Designing a minibinder for glycine cleavage system protein H

The target is glycine cleavage system protein H from Nitrososphaerota.

Target sequence: MEVVWKMAAVSALVGKLFTSKASHGMWVRFEQGDDVSEILARVGLLKEAAESVGTIEFVRVLPKGRLVTRGHPFGSVEHGMRVMLLRSPVSGWIVEVNERLRGRPELINEDPYGEGWIAVLRPINYEEDARYFGEVAK

Starting binder sequence: MDELIEKLAAKARKGRIRVVMYFNDDGELRVALIIRDSEDDDMFFLETVEEAIEKAEEILEND

Structure prediction before any mutation:
Amino acid sequence: MEVVWKMAAVSALVGKLFTSKASHGMWVRFEQGDDVSEILARVGLLKEAAESVGTIEFVRVLPKGRLVTRGHPFGSVEHGMRVMLLRSPVSGWIVEVNERLRGRPELINEDPYGEGWIAVLRPINYEEDARYFGEVAK
Amino acid sequence: MDELIEKLAAKARKGRIRVVMYFNDDGELRVALIIRDSEDDDMFFLETVEEAIEKAEEILEND
């Protein structure tokens, strides 16, 4: 019973786009990993946040394998002299970084909810992270 | 604190370290160092200005 409920809860979260009180300006989308019980968190900048920075010229993310605490910075984006720290919507390990941003950082401005994703994390406890989530983002 | 901040600023003025100060969820001051043109790690998130100075010195020593 509990195992079935947890699998159903994971399915209900997958594919939805959230904002988080712990991470101003970022979106998070839960995705199913390789295992049916594994959930991953894809993160990026909201369109409005990317616009407030300007055309992004540099994106930096901590390397794969690093553990990040919810609300703590794990990266940065830059335009001119302006820097915005990227704070994580979840506590977890960085498992992927969008390598296309190295050559095309402006993808964050052009396609913030698609090709402009920044990182994928594996949450320690996605249910706890979800308590900070707000409205489904645009 | 003024002396420590000035020391950190002096290290950053050597050209390739951008210093960002911010407050964490508990309202505590933290320091991020962003390193230009690094081949390896290019961001460090440190708990104190003293730690940031030590890290900045380490980075500049390896230039």

All structures and outcomes here are computed predictions, judged at the interface, and none is measured.

As for V20M+D25L+F45S, the binder is predicted to end up binding worse than the starting design, which remains the running best. Originally, V20 rests on the target's V83 and L85, F45 covers its L62, P73 and F74, and D25 only grazes it. The variant has no reliable placement, plausibly because a small, polar serine cannot replace a phenyl ring on that nonpolar patch.

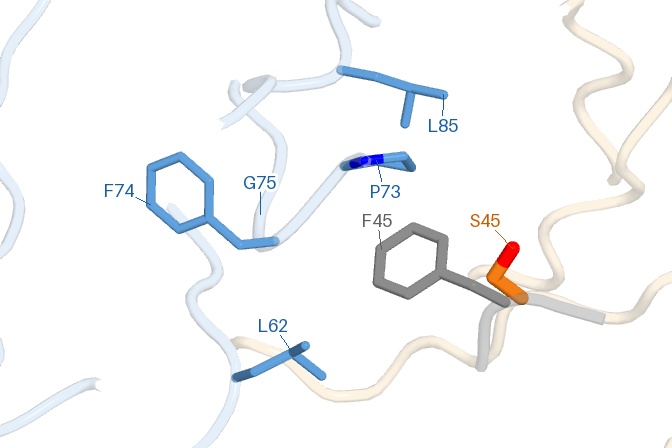
F45S overlaid on the earlier pose near the target's L62, P73 and F74, with the old side chain gray, the new one orange and target residues blue. The close-ups each come from a single predicted structure, whose polar contacts are dashed; the text counts only contacts that most of the models share.

By the model's reckoning, the R18T+D41E+F45Y variant is a weaker binder than the running best. Its position on the target is uncertain. Threonine cannot reproduce R18's salt bridge to the target's E78, and tyrosine brings a hydroxyl to the patch under F45. Either could matter, whereas D41E preserves the charge that pairs with the target's R66.

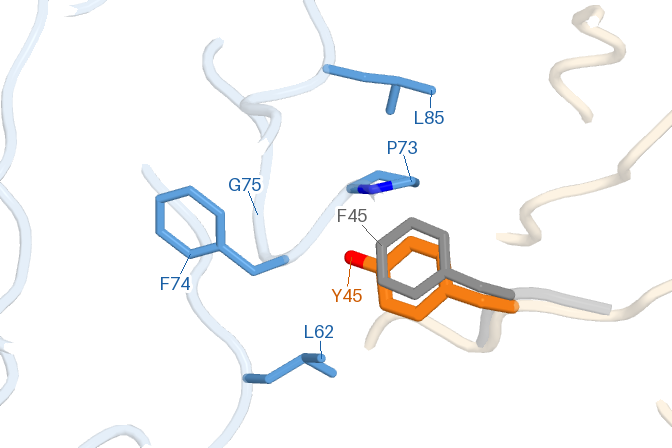
F45Y overlaid on the earlier pose near the target's L62, P73 and F74.

When I34T+D42E+M43E is introduced, the modelled complex is weaker and has no well-defined geometry. All three original residues lie against the target's R60, D42 forming a salt bridge and M43 also reaching V61, L62 and G75. Arginine has a hydrocarbon stem as well as a charged tip, and making two of its nonpolar partners polar probably costs packing.

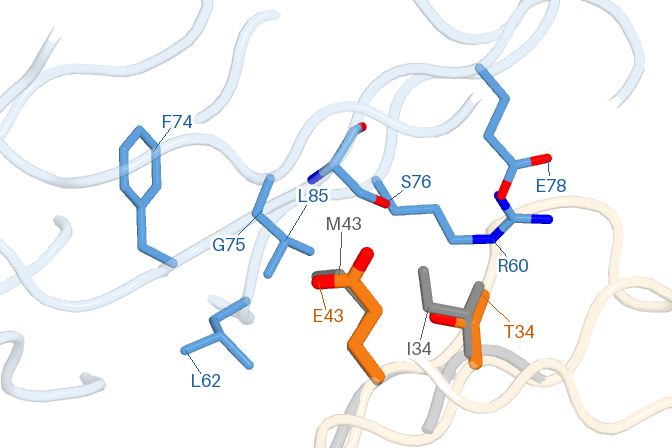
M43E and I34T overlaid on the earlier pose near the target's R60, L62 and G75.

A32M+I34G+M43Y is predicted to weaken binding. The binder's A32, which sits on the target's L85, grows longer, while I34 loses the side chain that meets the target's R60, and flexible M43 gives way to a rigid ring. No dependable pose emerges, so crowding and lost packing are both possible causes.

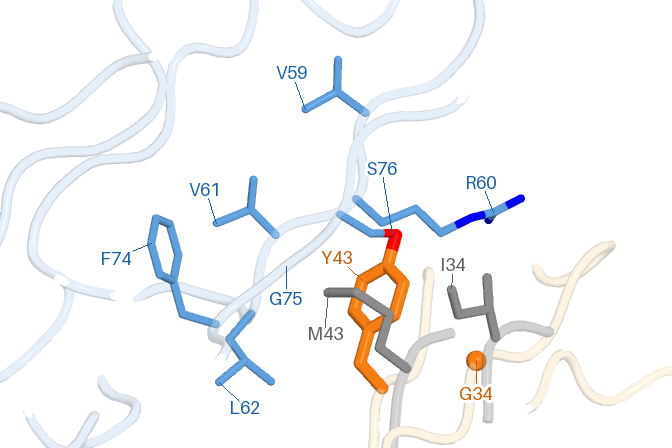
M43Y and I34G near the target's R60, V61 and L62.

Were the binder to take on R18L+Y22R, the expected result would be a loss of binding. The pair removes the charge facing the target's E78 and puts one where Y22 lies on the target's P73 and L85. Both changes seem mismatched to their surroundings, although the new arrangement is too uncertain to confirm it.

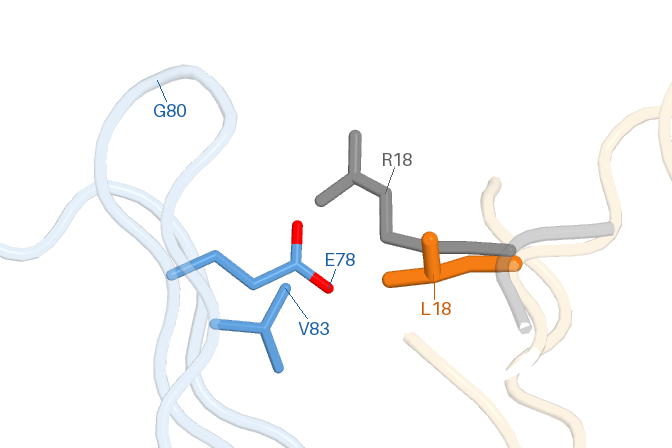
R18L overlaid on the earlier pose near the target's E78 and V83.

Carrying R36I+D41E, the binder is predicted to bind much like the running best, and the edits are not kept. Loop position 36 only brushes the target's R60 with either residue, and E41 keeps the salt bridge to the target's R66. This tolerance suggests that the other two edits caused the loss in the second trial.

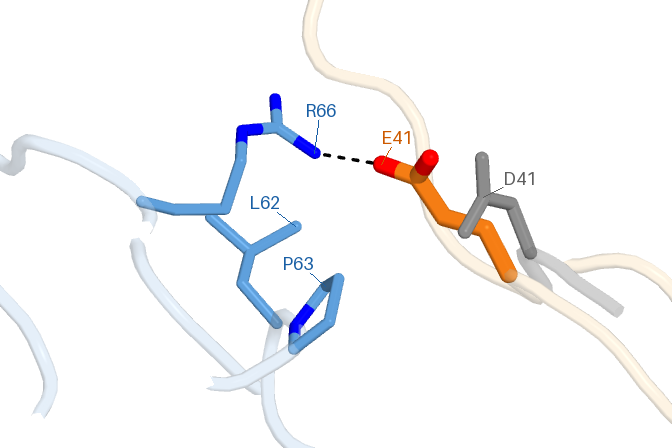
D41E near the target's L62, P63 and R66.

As for V20D+F23N+I34V, the binder ends up binding worse in the prediction, without a settled pose. A carboxylate against the target's V83 and L85 is the likeliest problem, since burying an unpaired charge is costly. The binder's F23 bonds to the target's R87 through its backbone, which asparagine could also do, and valine only shortens the side chain beside the target's R60.

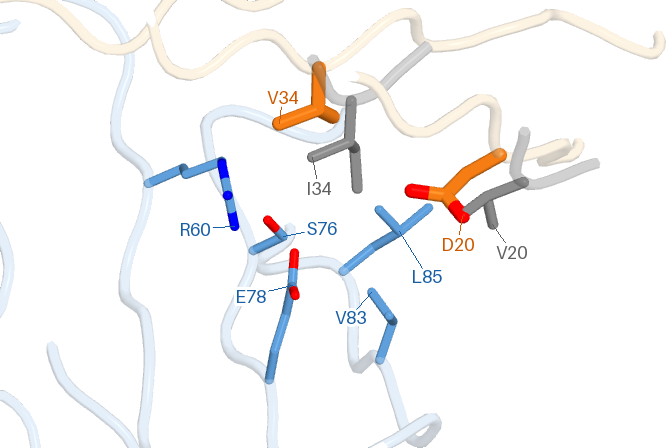
I34V and V20D near the target's R60, V83 and L85.

By the model's reckoning, the F23H+I35P variant is a stronger binder, and it becomes the running best. H23 retains the backbone hydrogen bond to the target's R87. Where I35 hardly meets the target's R60, P35 makes a backbone hydrogen bond to it, perhaps because the proline ring holds its carbonyl in a favorable direction. The binder's R18 also gains packing on the target's M81, and D41 gains packing and a salt bridge with R60, while F45 slips off the target's F74.

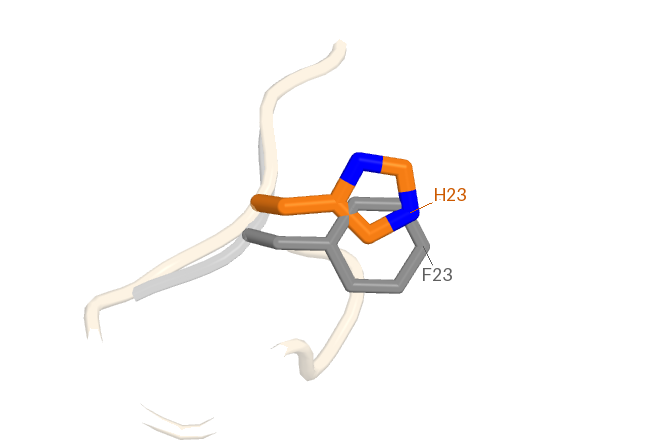
F23H, with no target residue near enough to be drawn.

When I34D+M43N is introduced, the computed complex is far weaker, and the binder cannot be placed with confidence. I34 and M43 both lean on the target's R60. Although aspartate could pair with arginine, these positions appear to need nonpolar contact more than complementary charge.

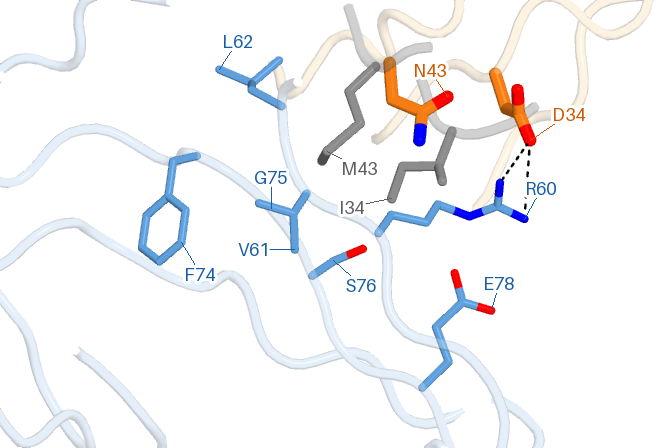
M43N and I34D near the target's R60, V61 and G75.

R18K+I34L+M43V improves predicted binding, and all three edits pass into the running best. K18 keeps the salt bridge to the target's E78 and a hydrogen bond to its G80 backbone, but gives up packing on M81 and V83. L34 extends beyond the target's R60 to E78 and V83, perhaps compensating, while V43 retains only R60. Elsewhere, the binder's N24 engages the target's H72 and R87, and F45 regains F74, though binder residues R36 and D41 lose contacts. No single edit can be credited.

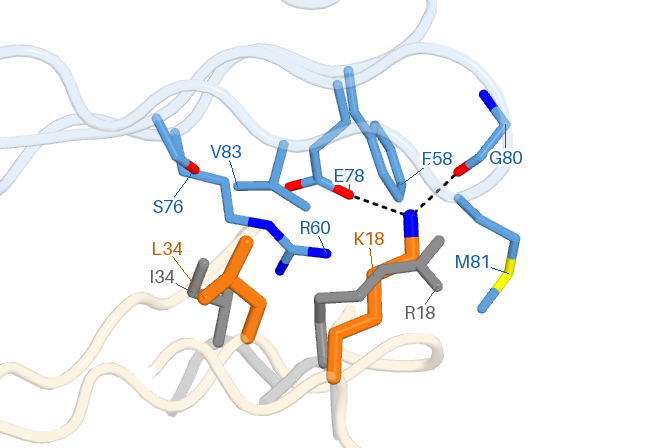
R18K and I34L near the target's R60, E78, G80 and V83.

Were the binder to take on E39A+D40P, the expected result would be essentially no change in binding, so neither edit is adopted. These loop positions have no lasting contact with the target before or after, which probably explains why removing both charges matters so little.

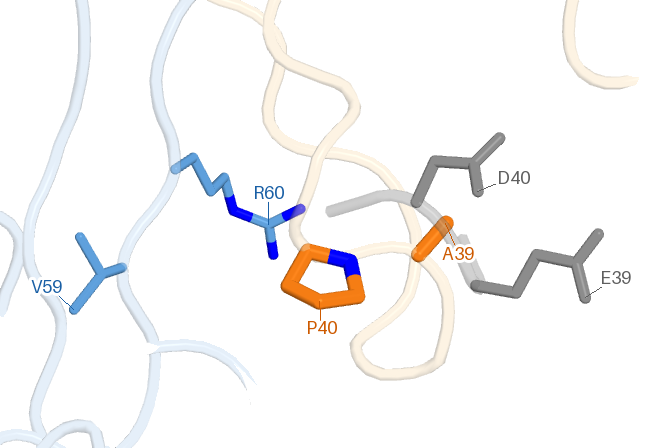
D40P and E39A near the target's V59 and R60, with the old binder overlaid on the new pose.

Carrying D25N+L34Y+D42R, the binder is predicted to bind far worse than the running best and finds no clear seat. D25 is marginal, but L34 fits against the target's R60, E78 and V83, where tyrosine may be too large. D42 has a backbone hydrogen bond to R60, and arginine there could repel that same target residue.

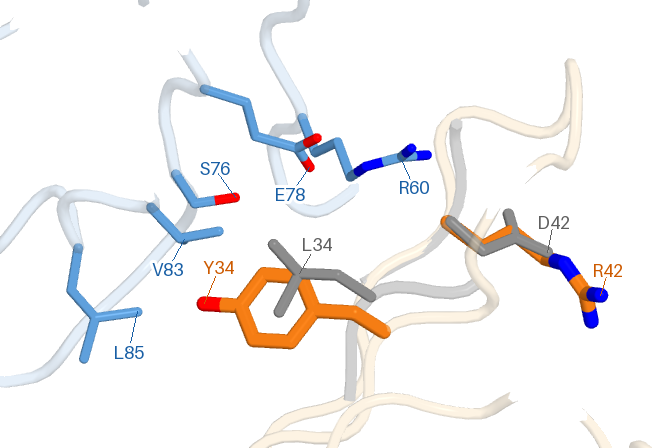
L34Y and D42R near the target's R60, E78 and V83.

As for Y22L+L34W+F45Q, the binder ends up with far worse predicted binding and an unresolved pose. Both aromatic rings that meet the target's P73 disappear, and a bulky indole replaces L34. Rings often stack well on proline, so lost stacking may combine with crowding near the target's R60.

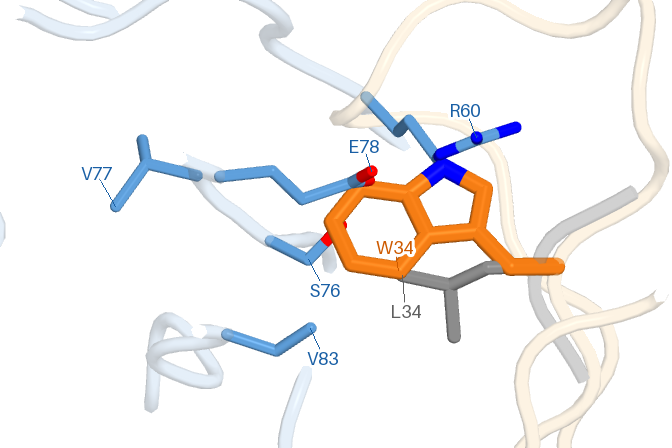
L34W overlaid on the earlier pose near the target's R60, E78 and V83.

By the model's reckoning, the H23F+D41E+D63Q variant is a weaker binder than the running best. Restoring phenylalanine reduces the backbone hydrogen bond with the target's R87 to a glancing contact. Binder position 41 stays peripheral, and position 63 stays clear of the target. The lost bond is the most visible explanation, although F23 makes it in the starting design, so any advantage of histidine seems to depend on context.

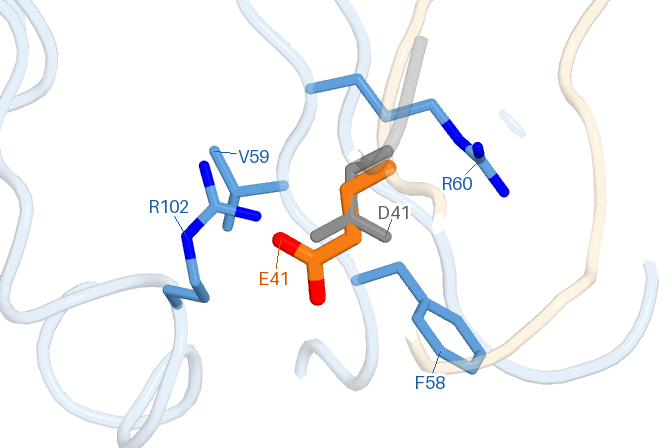
D41E near the target's F58, V59, R60 and R102.

When Y22K+V43I+F45L is introduced, the predicted complex is far weaker, with no trustworthy pose. Lysine puts a charge where Y22 meets the target's P73 and L85, and leucine lacks the flat face that F45 spreads across the target's L62, P73, F74 and G75. These seem likelier causes than the extra carbon of I43 beside the target's R60.

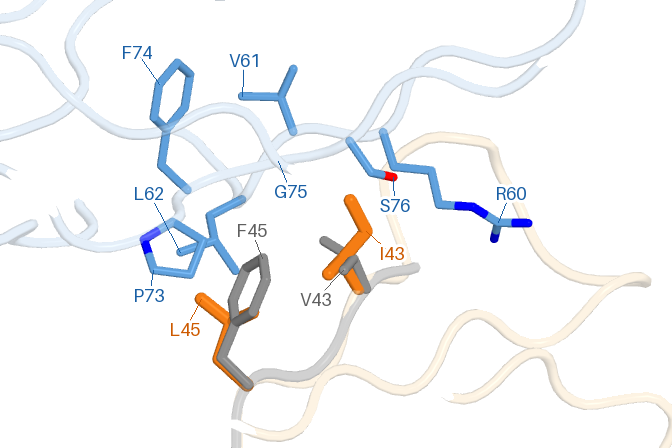
F45L and V43I overlaid on the earlier pose near the target's R60, L62, P73 and F74.

N24S+P35W is predicted to weaken binding greatly. N24 lies against the target's H72 and hydrogen-bonds to both H72 and R87, whereas the shorter serine holds neither. W35 keeps the backbone bond to the target's R60, so that bond does not require proline. The binder's D42 loses its own backbone bond to R60 as D41 gains a salt bridge there. Losing the asparagine's contacts probably contributes much of the decline.

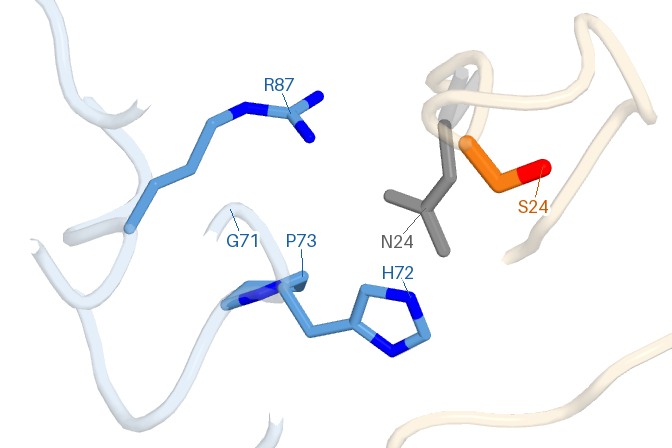
N24S near the target's H72 and R87.

Were the binder to take on N24R+R36K+F45W, the expected result would be a large loss of binding, with its placement left in doubt. R36K is a conservative change at a marginal position. However, arginine in place of N24 brings like charge toward the target's R87, and tryptophan may overfill the space F45 occupies by the target's L62 and F74.

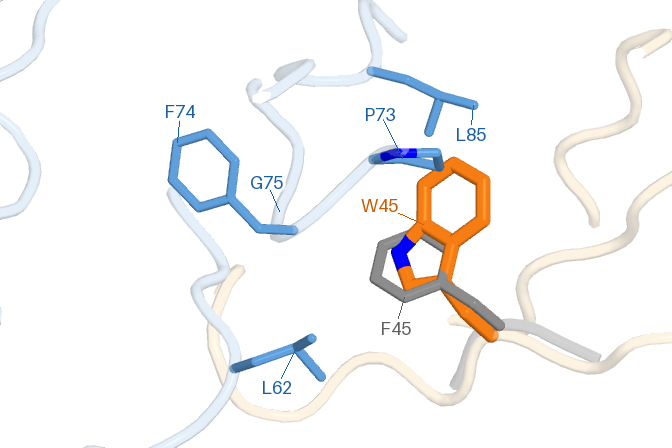
F45W overlaid on the earlier pose near the target's L62, P73 and F74.

Carrying D40P+D41E+D63Q, the binder is predicted to bind better and becomes the running best. A loosely engaged loop now settles onto the target. P40 contacts the target's F58 and R102 and forms a backbone-to-backbone hydrogen bond with V61, while E41 rests on the target's P63 and salt-bridges to R102. The binder's E39 also pairs with R102, S38 hydrogen-bonds to the target's R60, and V43 reaches its L62. Q63 remains out of contact. Each edit has appeared before without a gain, so proline may shape the loop usefully only when flanked by both glutamates.

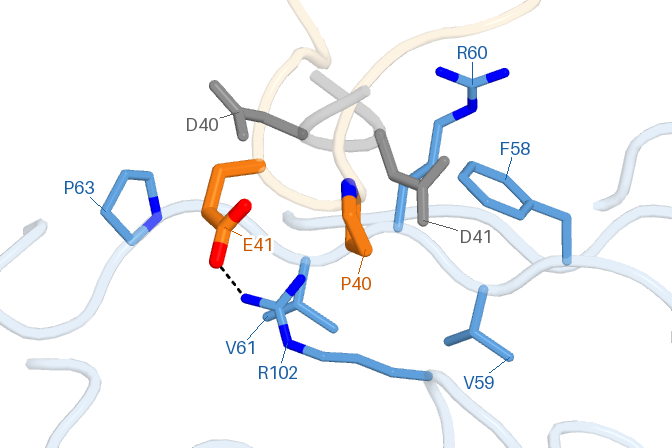
D41E and D40P near the target's F58, V61, P63 and R102, with the old binder overlaid on the new pose.

As for R36F+S38L, the binder is predicted to end up binding worse. Position 36 is marginal either way, but leucine lacks the hydroxyl that lets S38 hydrogen-bond to the target's R60. The binder's P40 loses the target's F58 and V61, V43 loses L62, and K18 ends up near the like-charged R60. The serine may therefore help hold the whole loop in place.

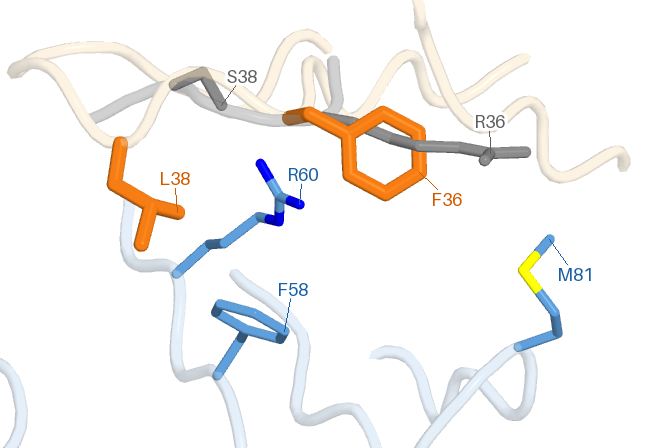
S38L and R36F near the target's F58, R60 and M81.

The best design overall carries R18K+F23H+I34L+I35P+D40P+D41E+M43V+D63Q. Its predicted binding is far better than that of the starting design, and its interface is modelled with confidence.

Final binder sequence: MDELIEKLAAKARKGRIKVVMYHNDDGELRVALLPRDSEPEDVFFLETVEEAIEKAEEILENQ

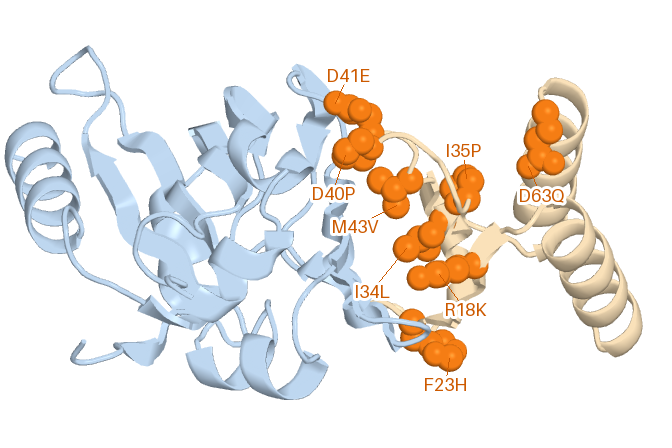
The whole final complex, with the target pale blue, the binder pale orange and side chains that differ from the start as orange spheres.

The predictions favor a nonpolar center on the binder's strands: valine at 20 against the target's V83 and L85, tyrosine at 22 against P73 and L85, and phenylalanine at 45 across L62, P73, F74 and G75. Every variant altering these positions fares worse, though always with other edits present. Beside the target's R60, they favor aliphatic side chains of moderate size, leucine at 34 and valine at 43.

Around this center, the predictions favor a positive residue at binder position 18 for the target's E78, and histidine at 23 and asparagine at 24 for the target's R87 and H72. The target's R60 takes hydrogen bonds from the binder's S38 and the backbones of P35 and D42, while the binder's E39, P40 and E41 together suit the target's R102, F58, V61 and P63. They argue against polar or charged groups in the nonpolar center, large rings at binder position 34, new positive charges beside the target's R60 or R87, and removing the small hydrogen-bonding side chains at binder positions 24 and 38.